# Stepwise replacements in a minibinder against an ASCH domain-containing protein

The target was an ASCH domain-containing protein from Clostridia.

Target sequence: MKAITLYEPWATLVAMGEKKIETRSWATSYRGPLAIHAAASMPKWVRELCPKFAKILKIKDYNGSWLYYLEHGTGPFGKVVATCDLVACLPIRTKDELNEMAYADMGENWYVIDGNEYHFGDYTPGRYAWILKNIKPLPEPIPAKGMQRIWNWNNERMCKG

Starting minibinder sequence: DDDEEEKKKFVRKLYKKLFMALMQIFKAYGYKYGPDFPGGDDEDEKEEYYEKLFKLAHKLVKYILKKVFGVDDDLLDFLFGDDDDDDR

A model of the two together, with the target as the first chain:
Amino acid sequence: MKAITLYEPWATLVAMGEKKIETRSWATSYRGPLAIHAAASMPKWVRELCPKFAKILKIKDYNGSWLYYLEHGTGPFGKVVATCDLVACLPIRTKDELNEMAYADMGENWYVIDGNEYHFGDYTPGRYAWILKNIKPLPEPIPAKGMQRIWNWNNERMCKG
Amino acid sequence: DDDEEEKKKFVRKLYKKLFMALMQIFKAYGYKYGPDFPGGDDEDEKEEYYEKLFKLAHKLVKYILKKVFGVDDDLLDFLFGDDDDDDR
Repeated sequence: MKAITLYEPWATLVAMGEKKIETRSWATSYRGPLAIHAAASMPKWVRELCPKFAKILKIKDYNGSWLYYLEHGTGPFGKVVATCDLVACLPIRTKDELNEMAYADMGENWYVIDGNEYHFGDYTPGRYAWILKNIKPLPEPIPAKGMQRIWNWNNERMCKG
Repeated sequence: DDDEEEKKKFVRKLYKKLFMALMQIFKAYGYKYGPDFPGGDDEDEKEEYYEKLFKLAHKLVKYILKKVFGVDDDLLDFLFGDDDDDDR
């Protein structure tokens, strides 16, 4: 199965269904099953975003939240957390910062990004919006060594030991 | 004060809806008749077109809010900025 690696909290946001669009500076022609892998580390600048994401999600008790635990090193780091389908890869053409909206090119129509989704990606024009469907969180995250870009995830169980 | 905040929220919501509608109309039109036409290969022309569309939609929404919905100029300037560069 193909996989991509995201930093937490974005990987868990996908697994929860709160994030349905991944943004990248590069396009892909791949369509089909895609595993969402949480990076093994979380840079300091990403950790510092966790309270902001809690605010966006309207979490009342931050210290009891999954984002607080991620900020303090507890989470599915280095594990596949969900599977989904990559159904489209759309160029981002314009961003309306005033209204917190982005517009990806779907030919005759815009694919409009708004609400919380706008805050869960980099919608700078010239980047690409990867549209995810059929997101299925794994009941138990599966350890995997991530790689750059799209990589091949082999979901073989380790042999004994 | 509560009424003023509700008015600002309503105007922002209305602006967003109107802006989306215009952007979609312009996209569909440009796809059929403009530089966005399938088979077009000039990315600089498309980029210039999208920039013009964004600016036009923004101006039209402000105009509609003022003329159709009676939103005063002070509120429009506060929420969406002044159009002093485009004076006639």

All structures and binding outcomes described here were predicted by computation, and none was measured in an experiment.

Round 1. His58→Phe, in the binder's second helix, was predicted to be neutral, and the starting design remained the running best. The histidine had no stable contact with the target, whereas the phenylalanine rested against target Leu98, a reasonable pairing of two hydrophobic side chains. Elsewhere, binder Tyr15 gained hydrogen bonds to target Asp96 and Asn99, and binder Lys16 stopped packing against target Asp114. Together these changes brought no net advantage.

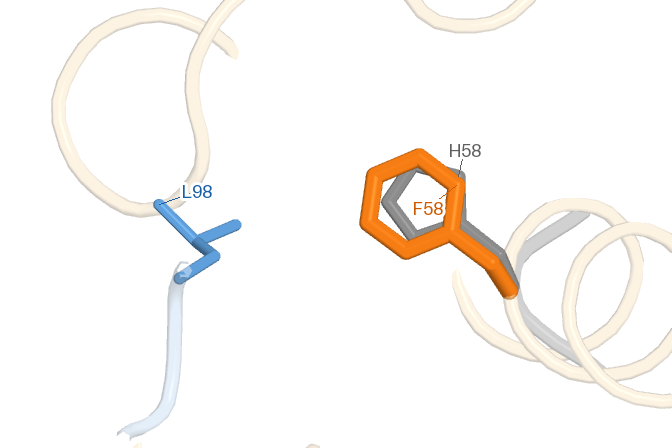
His58→Phe beside target Leu98, with the old side chain in gray, the new one in orange and the target residue in blue. These views use one predicted model apiece and draw its polar contacts as dashes; the text follows the consensus of the predictions, so the two can differ.

Round 2. Tyr31→Asp, in the first helix, ranked lower than the running best and was dropped. The tyrosine had lain against Gly107 and Glu108 in a target loop, but the aspartate made no lasting contact. The hydrogen bonds from binder Gln24 to the backbone of target Trp110 and from binder Tyr50 to target Asp105 also disappeared. Aspartate was probably too short to cover the loop, and its negative charge may have been unwelcome near target Glu108.

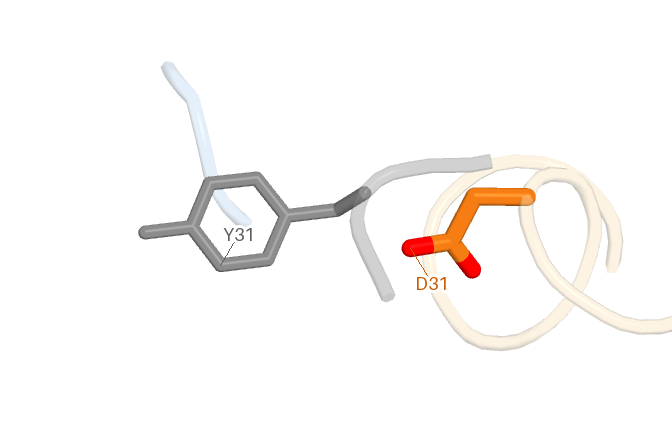
Tyr31→Asp, with the old binder laid onto the new pose and no target residue near enough to be drawn.

Round 3. Phe19→Tyr, in the first helix, came out level in the prediction and was not kept. Both rings leaned on Tyr103 in a target strand, and the added hydroxyl found no hydrogen-bond partner on the target. Binder Phe54 shifted its contact from target Asp96 to Trp110, and binder Lys16 lost its packing with target Asp114. The two aromatic residues appeared to be interchangeable here.

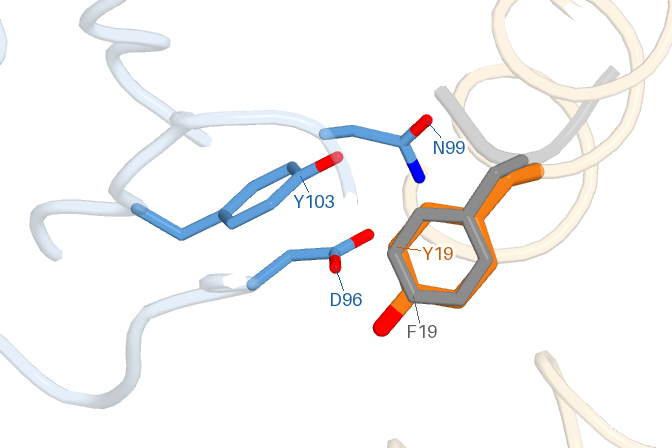
Phe19→Tyr with target Asp96, Asn99 and Tyr103.

Round 4. Leu79→Met, in the third helix, left the ranking about where it was, so the running best stood. Either side chain only grazed target Leu98, which may be why exchanging one hydrophobic residue for another mattered little. Binder Lys16 lost its salt bridge and packing with target Asp114, and binder Tyr50 lost its hydrogen bond to target Asp105. The lack of a penalty suggested that these interactions were dispensable.

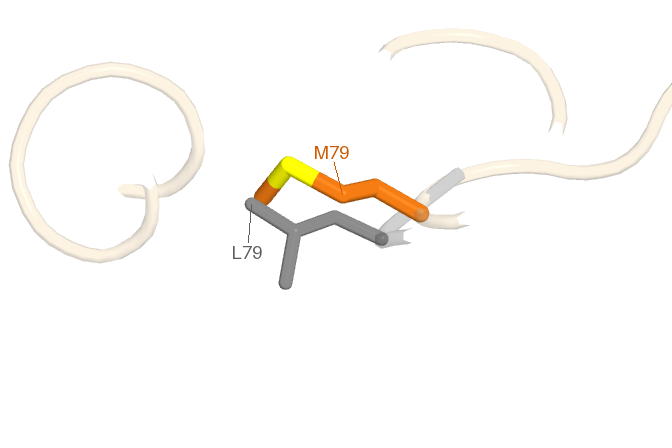
Leu79→Met, with no target residue close enough to be shown.

Round 5. With Tyr50→Val, in the second helix, the design came out behind in the prediction, and the tyrosine was retained. Its ring had fitted against target Arg93 and Trp110 while its hydroxyl bonded to target Asp105. Valine still reached Trp110 and also touched target Thr94, but gave up Arg93 and the hydrogen bond. A small branched side chain probably could not replace the broad surface that a ring offers to arginine and tryptophan.

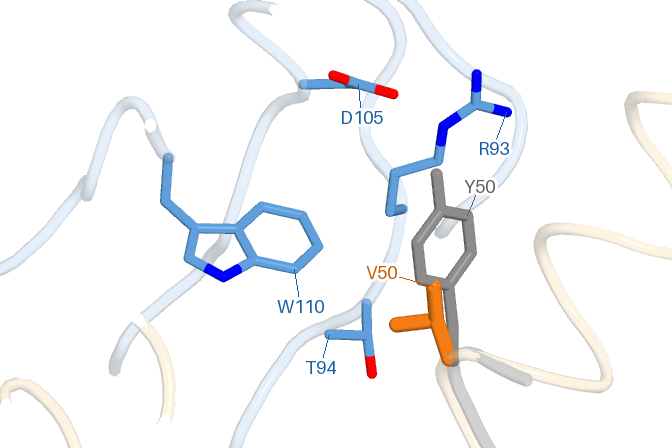
Tyr50→Val among target Arg93, Thr94, Asp105 and Trp110.

Round 6. Gly34→Ile, in the loop after the first helix, was predicted to be deleterious and was discarded. Neither residue had a persistent contact with the target, so the effect seemed indirect. Binder Tyr31 came away from target Gly107 and Glu108, binder Lys27 packed against them instead, and binder Gln24 lost its hydrogen bond to the backbone of target Trp110. Glycine permits backbone angles that isoleucine resists, and the loop may have needed that freedom to position the neighboring helix.

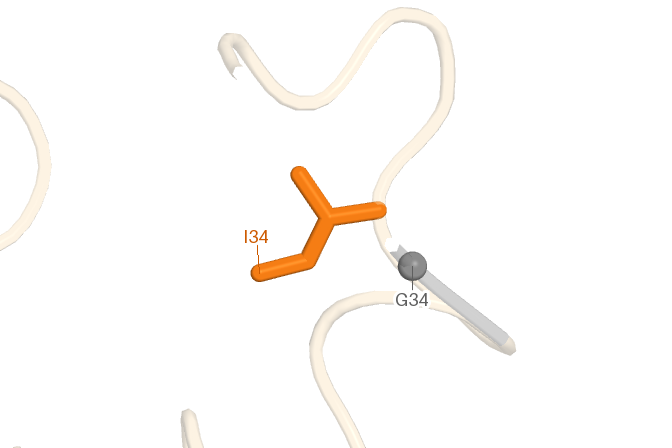
Gly34→Ile, with the old binder superposed on the new pose and no target residue within drawing range.

Round 7. Tyr50→Glu ranked lower than the running best and was not adopted. The binder could no longer be placed reliably on the target, so there were no new contacts to compare with those of the tyrosine. A plausible explanation was that glutamate removed the aromatic surface facing target Arg93 and Trp110 while bringing a negative charge near target Asp105. The possibility of a salt bridge to Arg93 evidently did not compensate.

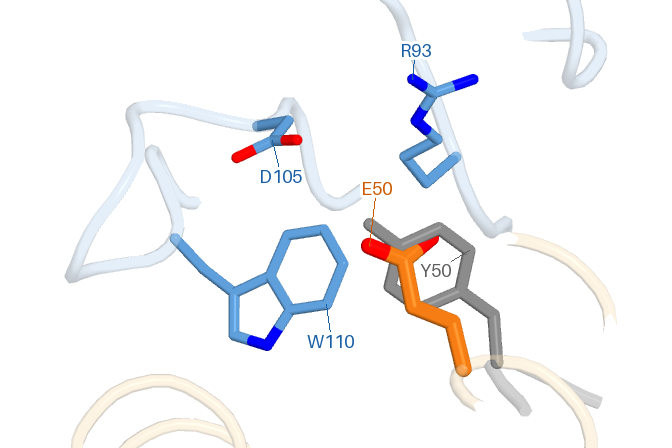
Tyr50→Glu with target Arg93, Asp105 and Trp110.

Round 8. Lys27→Arg, in the first helix, fell far behind in the prediction, and the lysine stayed. It had formed a salt bridge with target Asp105, donated a hydrogen bond to the backbone of target Gly107, and run alongside target Asn109 and Trp110. The arginine variant gave no dependable model of the complex. Since the charge was conserved, the likely problem was shape: the broad, flat guanidinium group may not have fitted a site suited to lysine's compact amine.

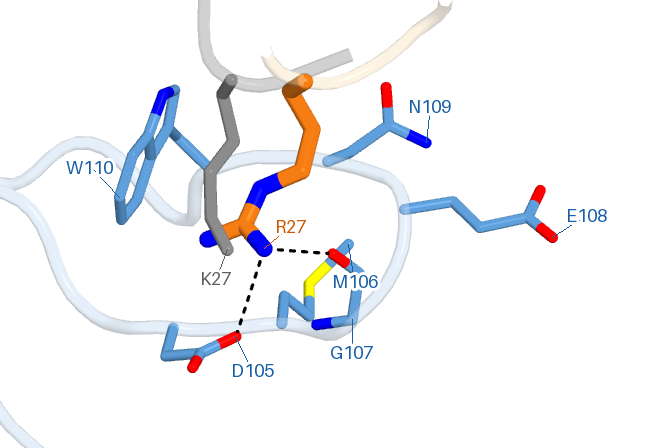
Lys27→Arg beside the target segment from Asp105 to Trp110.

Round 9. Phe54→Leu, in the second helix, came out ahead in the prediction and gave the new running best. Leucine sat against target Asp96, as phenylalanine had. The gain appeared one helical turn away, where binder His58 now formed a hydrogen bond to target Asp96 and contacted target Leu98. The smaller, more flexible side chain may have let this part of the helix settle onto the target. The design improved despite losing the packing of binder Lys16 with target Asp114 and the hydrogen bond from binder Tyr50 to target Asp105.

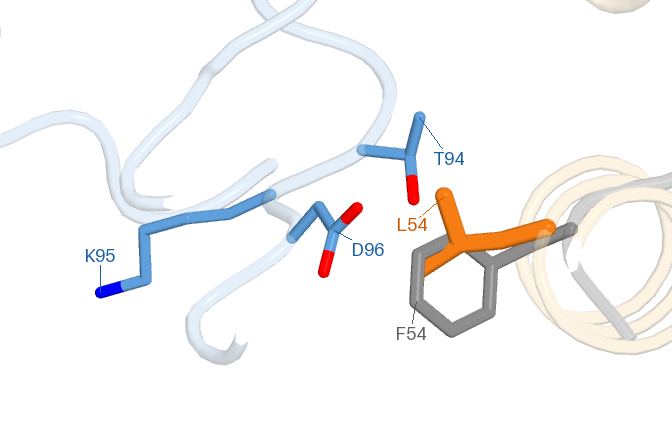
Phe54→Leu with target Thr94, Lys95 and Asp96.

Round 10. Glu47→Asn, also in the second helix, was predicted to be beneficial and was carried forward with Leu54. The glutamate had not engaged the target consistently, whereas asparagine lay against target Arg93 and hydrogen-bonded to it. Binder Lys46 also came to rest on Arg93 and binder Tyr15 reached target Leu98, although binder Lys16 lost its salt bridge to target Asp114. An acid might seem the natural partner for arginine, but the shorter, neutral amide apparently had the more suitable geometry.

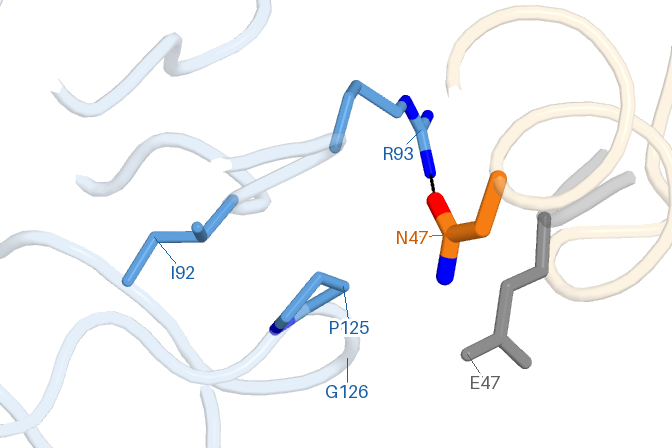
Glu47→Asn near target Ile92, Arg93, Pro125 and Gly126.

Round 11. Tyr50→Arg ranked far lower than the running best and was set aside. The new arginine still touched target Arg93, but this put two positive charges close together, and the tyrosine's contact with target Trp110 was gone. On the first helix, binder Gln24 moved against Trp110 and lost its hydrogen bonds to target Asn109 and the backbone of Glu108. Charge repulsion probably added to the cost of removing the ring.

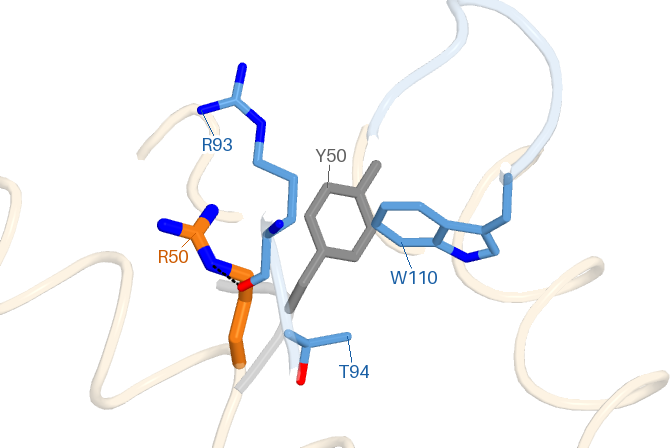
Tyr50→Arg with target Arg93, Thr94 and Trp110.

Round 12. Leu54→His put the design behind in the prediction, so leucine was kept. In the running best, the leucine contacted target Thr94 and Asp96. Histidine preserved both contacts and added a hydrogen bond to Thr94, but binder Asn47 no longer packed against target Arg93. As both phenylalanine and histidine fared worse than leucine, a rigid ring may have fitted this spot less well than an aliphatic side chain, even with an extra hydrogen bond.

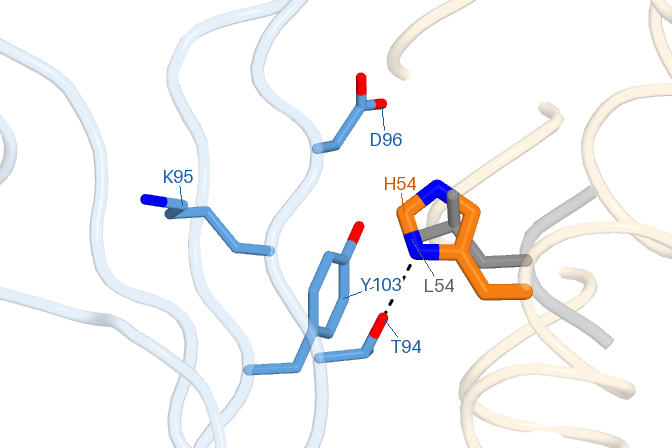
Leu54→His among target Thr94, Lys95, Asp96 and Tyr103.

Round 13. Lys27→Glu was predicted to be strongly deleterious, and the running best was unchanged. No trustworthy bound arrangement emerged, so any explanation rested on what the lysine had done. Glutamate would face target Asp105 with a like charge and could not donate the hydrogen bond to the backbone of target Gly107. Taken with the arginine result, this suggested that the site needed lysine's shape as well as its charge.

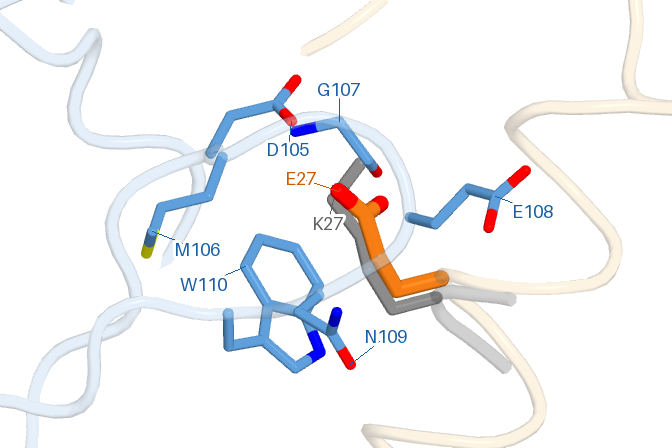
Lys27→Glu with target Asp105, Met106, Gly107, Glu108, Asn109 and Trp110.

Round 14. Tyr50→Asp came out far behind in the prediction and was rejected. The tyrosine had spanned target Arg93 and Trp110, but with aspartate the binder's position on the target became uncertain, as it had with glutamate. Aspartate is short, offers little nonpolar surface and is costly to remove from water, all of which probably made it a poor neighbor for the tryptophan.

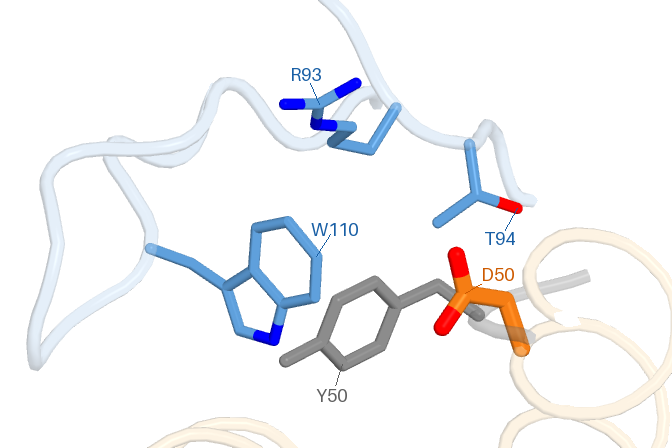
Tyr50→Asp beside target Arg93, Thr94 and Trp110.

Round 15. Phe19→Thr ranked higher and joined Asn47 and Leu54 in the running best. The phenylalanine had pressed against target Asp96 and Tyr103, whereas threonine only brushed those two residues and target Asn99. Nearby, binder Lys16 gained a contact with Asn99 and recovered its salt bridge to target Asp114. Threonine's own light contacts did not explain the improvement. A small polar residue may have suited this partly polar patch better than either bulky ring, phenylalanine or tyrosine.

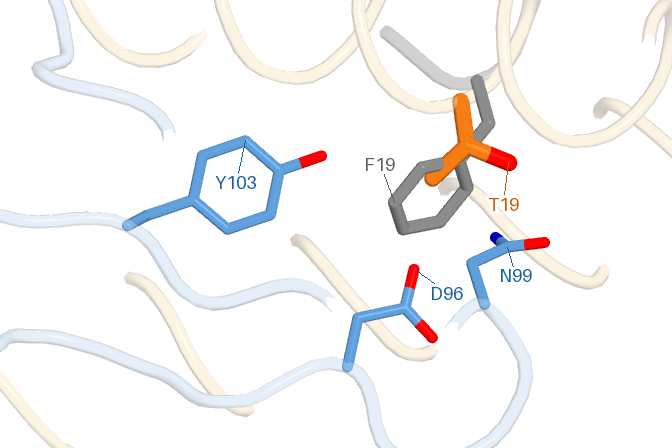
Phe19→Thr near target Asp96, Asn99 and Tyr103.

Round 16. Asp86→Arg, in the binder's acidic C-terminal tail, made no appreciable difference to the ranking and was not carried forward. Neither side chain held a contact with the target, and no contacts changed elsewhere. The charge reversal was presumably tolerated because it lay outside the interface.

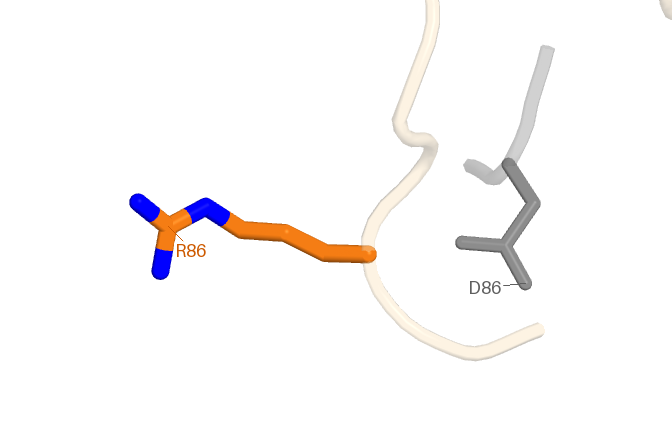
Asp86→Arg, with the old binder overlaid on the new pose and no target residue near enough to appear.

Round 17. Tyr50→Leu was deleterious in the prediction, and the running best kept its tyrosine. That residue had been in contact with target Arg93, Thr94 and Trp110, and leucine retained Arg93 and Trp110 but not Thr94. Binder Lys27 also shifted some of its packing from target Asp105 to Glu108. As with valine, hydrophobic character alone seemed insufficient without the reach and flat face of the ring.

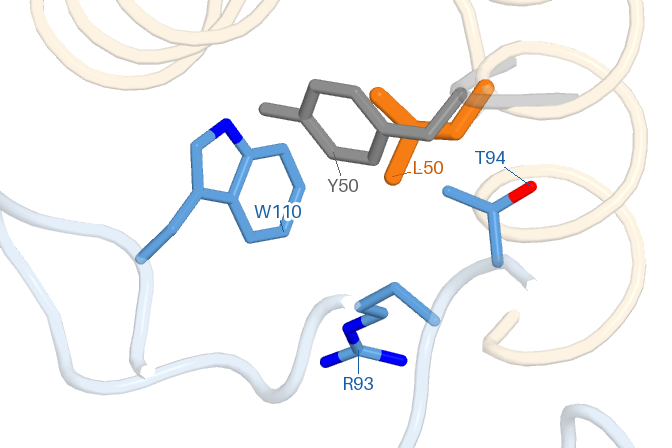
Tyr50→Leu with target Arg93, Thr94 and Trp110.

The best design overall carried Phe19→Thr + Glu47→Asn + Phe54→Leu. It ranked far higher than the starting design, and its interface was predicted with confidence.

Final minibinder sequence: DDDEEEKKKFVRKLYKKLTMALMQIFKAYGYKYGPDFPGGDDEDEKNEYYEKLLKLAHKLVKYILKKVFGVDDDLLDFLFGDDDDDDR

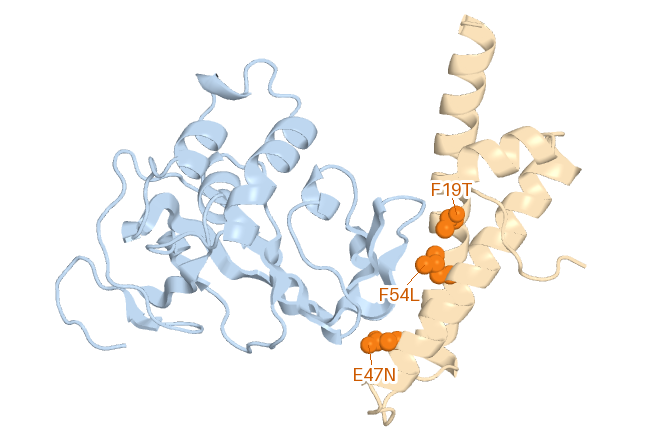
The whole final complex, with the target in pale blue, the binder in pale orange and the side chains that differ from the start as orange spheres.

The predictions favored a binder that held target Trp110 and its surroundings with Lys27 from the first helix and Tyr50 from the second. Lysine paired with target Asp105 and the backbone of Gly107, and neither arginine nor glutamate came close to it. Tyrosine covered target Arg93, Thr94 and Trp110 and outranked valine, leucine, glutamate, aspartate and arginine. Its ring probably mattered more than its hydrogen bond, which the final design lacked, although no other aromatic residue was tried there.

Around these two positions, the predictions favored modest side chains on the binder: threonine at 19 facing target Tyr103, asparagine at 47 bonding to target Arg93, and leucine at 54 against target Asp96. Each brought new contacts for neighboring binder residues. Binder Tyr31 was preferred to aspartate over the target loop at Gly107 and Glu108, and binder Gly34 was preferred to isoleucine. Binder Met20 and Met23 supplied hydrophobic contact with the target strands, and binder Gln24 hydrogen-bonded along target Glu108 to Trp110, but these three were never varied.

The changes to avoid, by these predictions, were replacing binder Lys27, putting a charged or aliphatic residue at 50, putting a ring at 54, shortening 31 to an acid, and stiffening the loop at 34. The replacements tried at binder positions 58, 79 and 86 offered no predicted gain.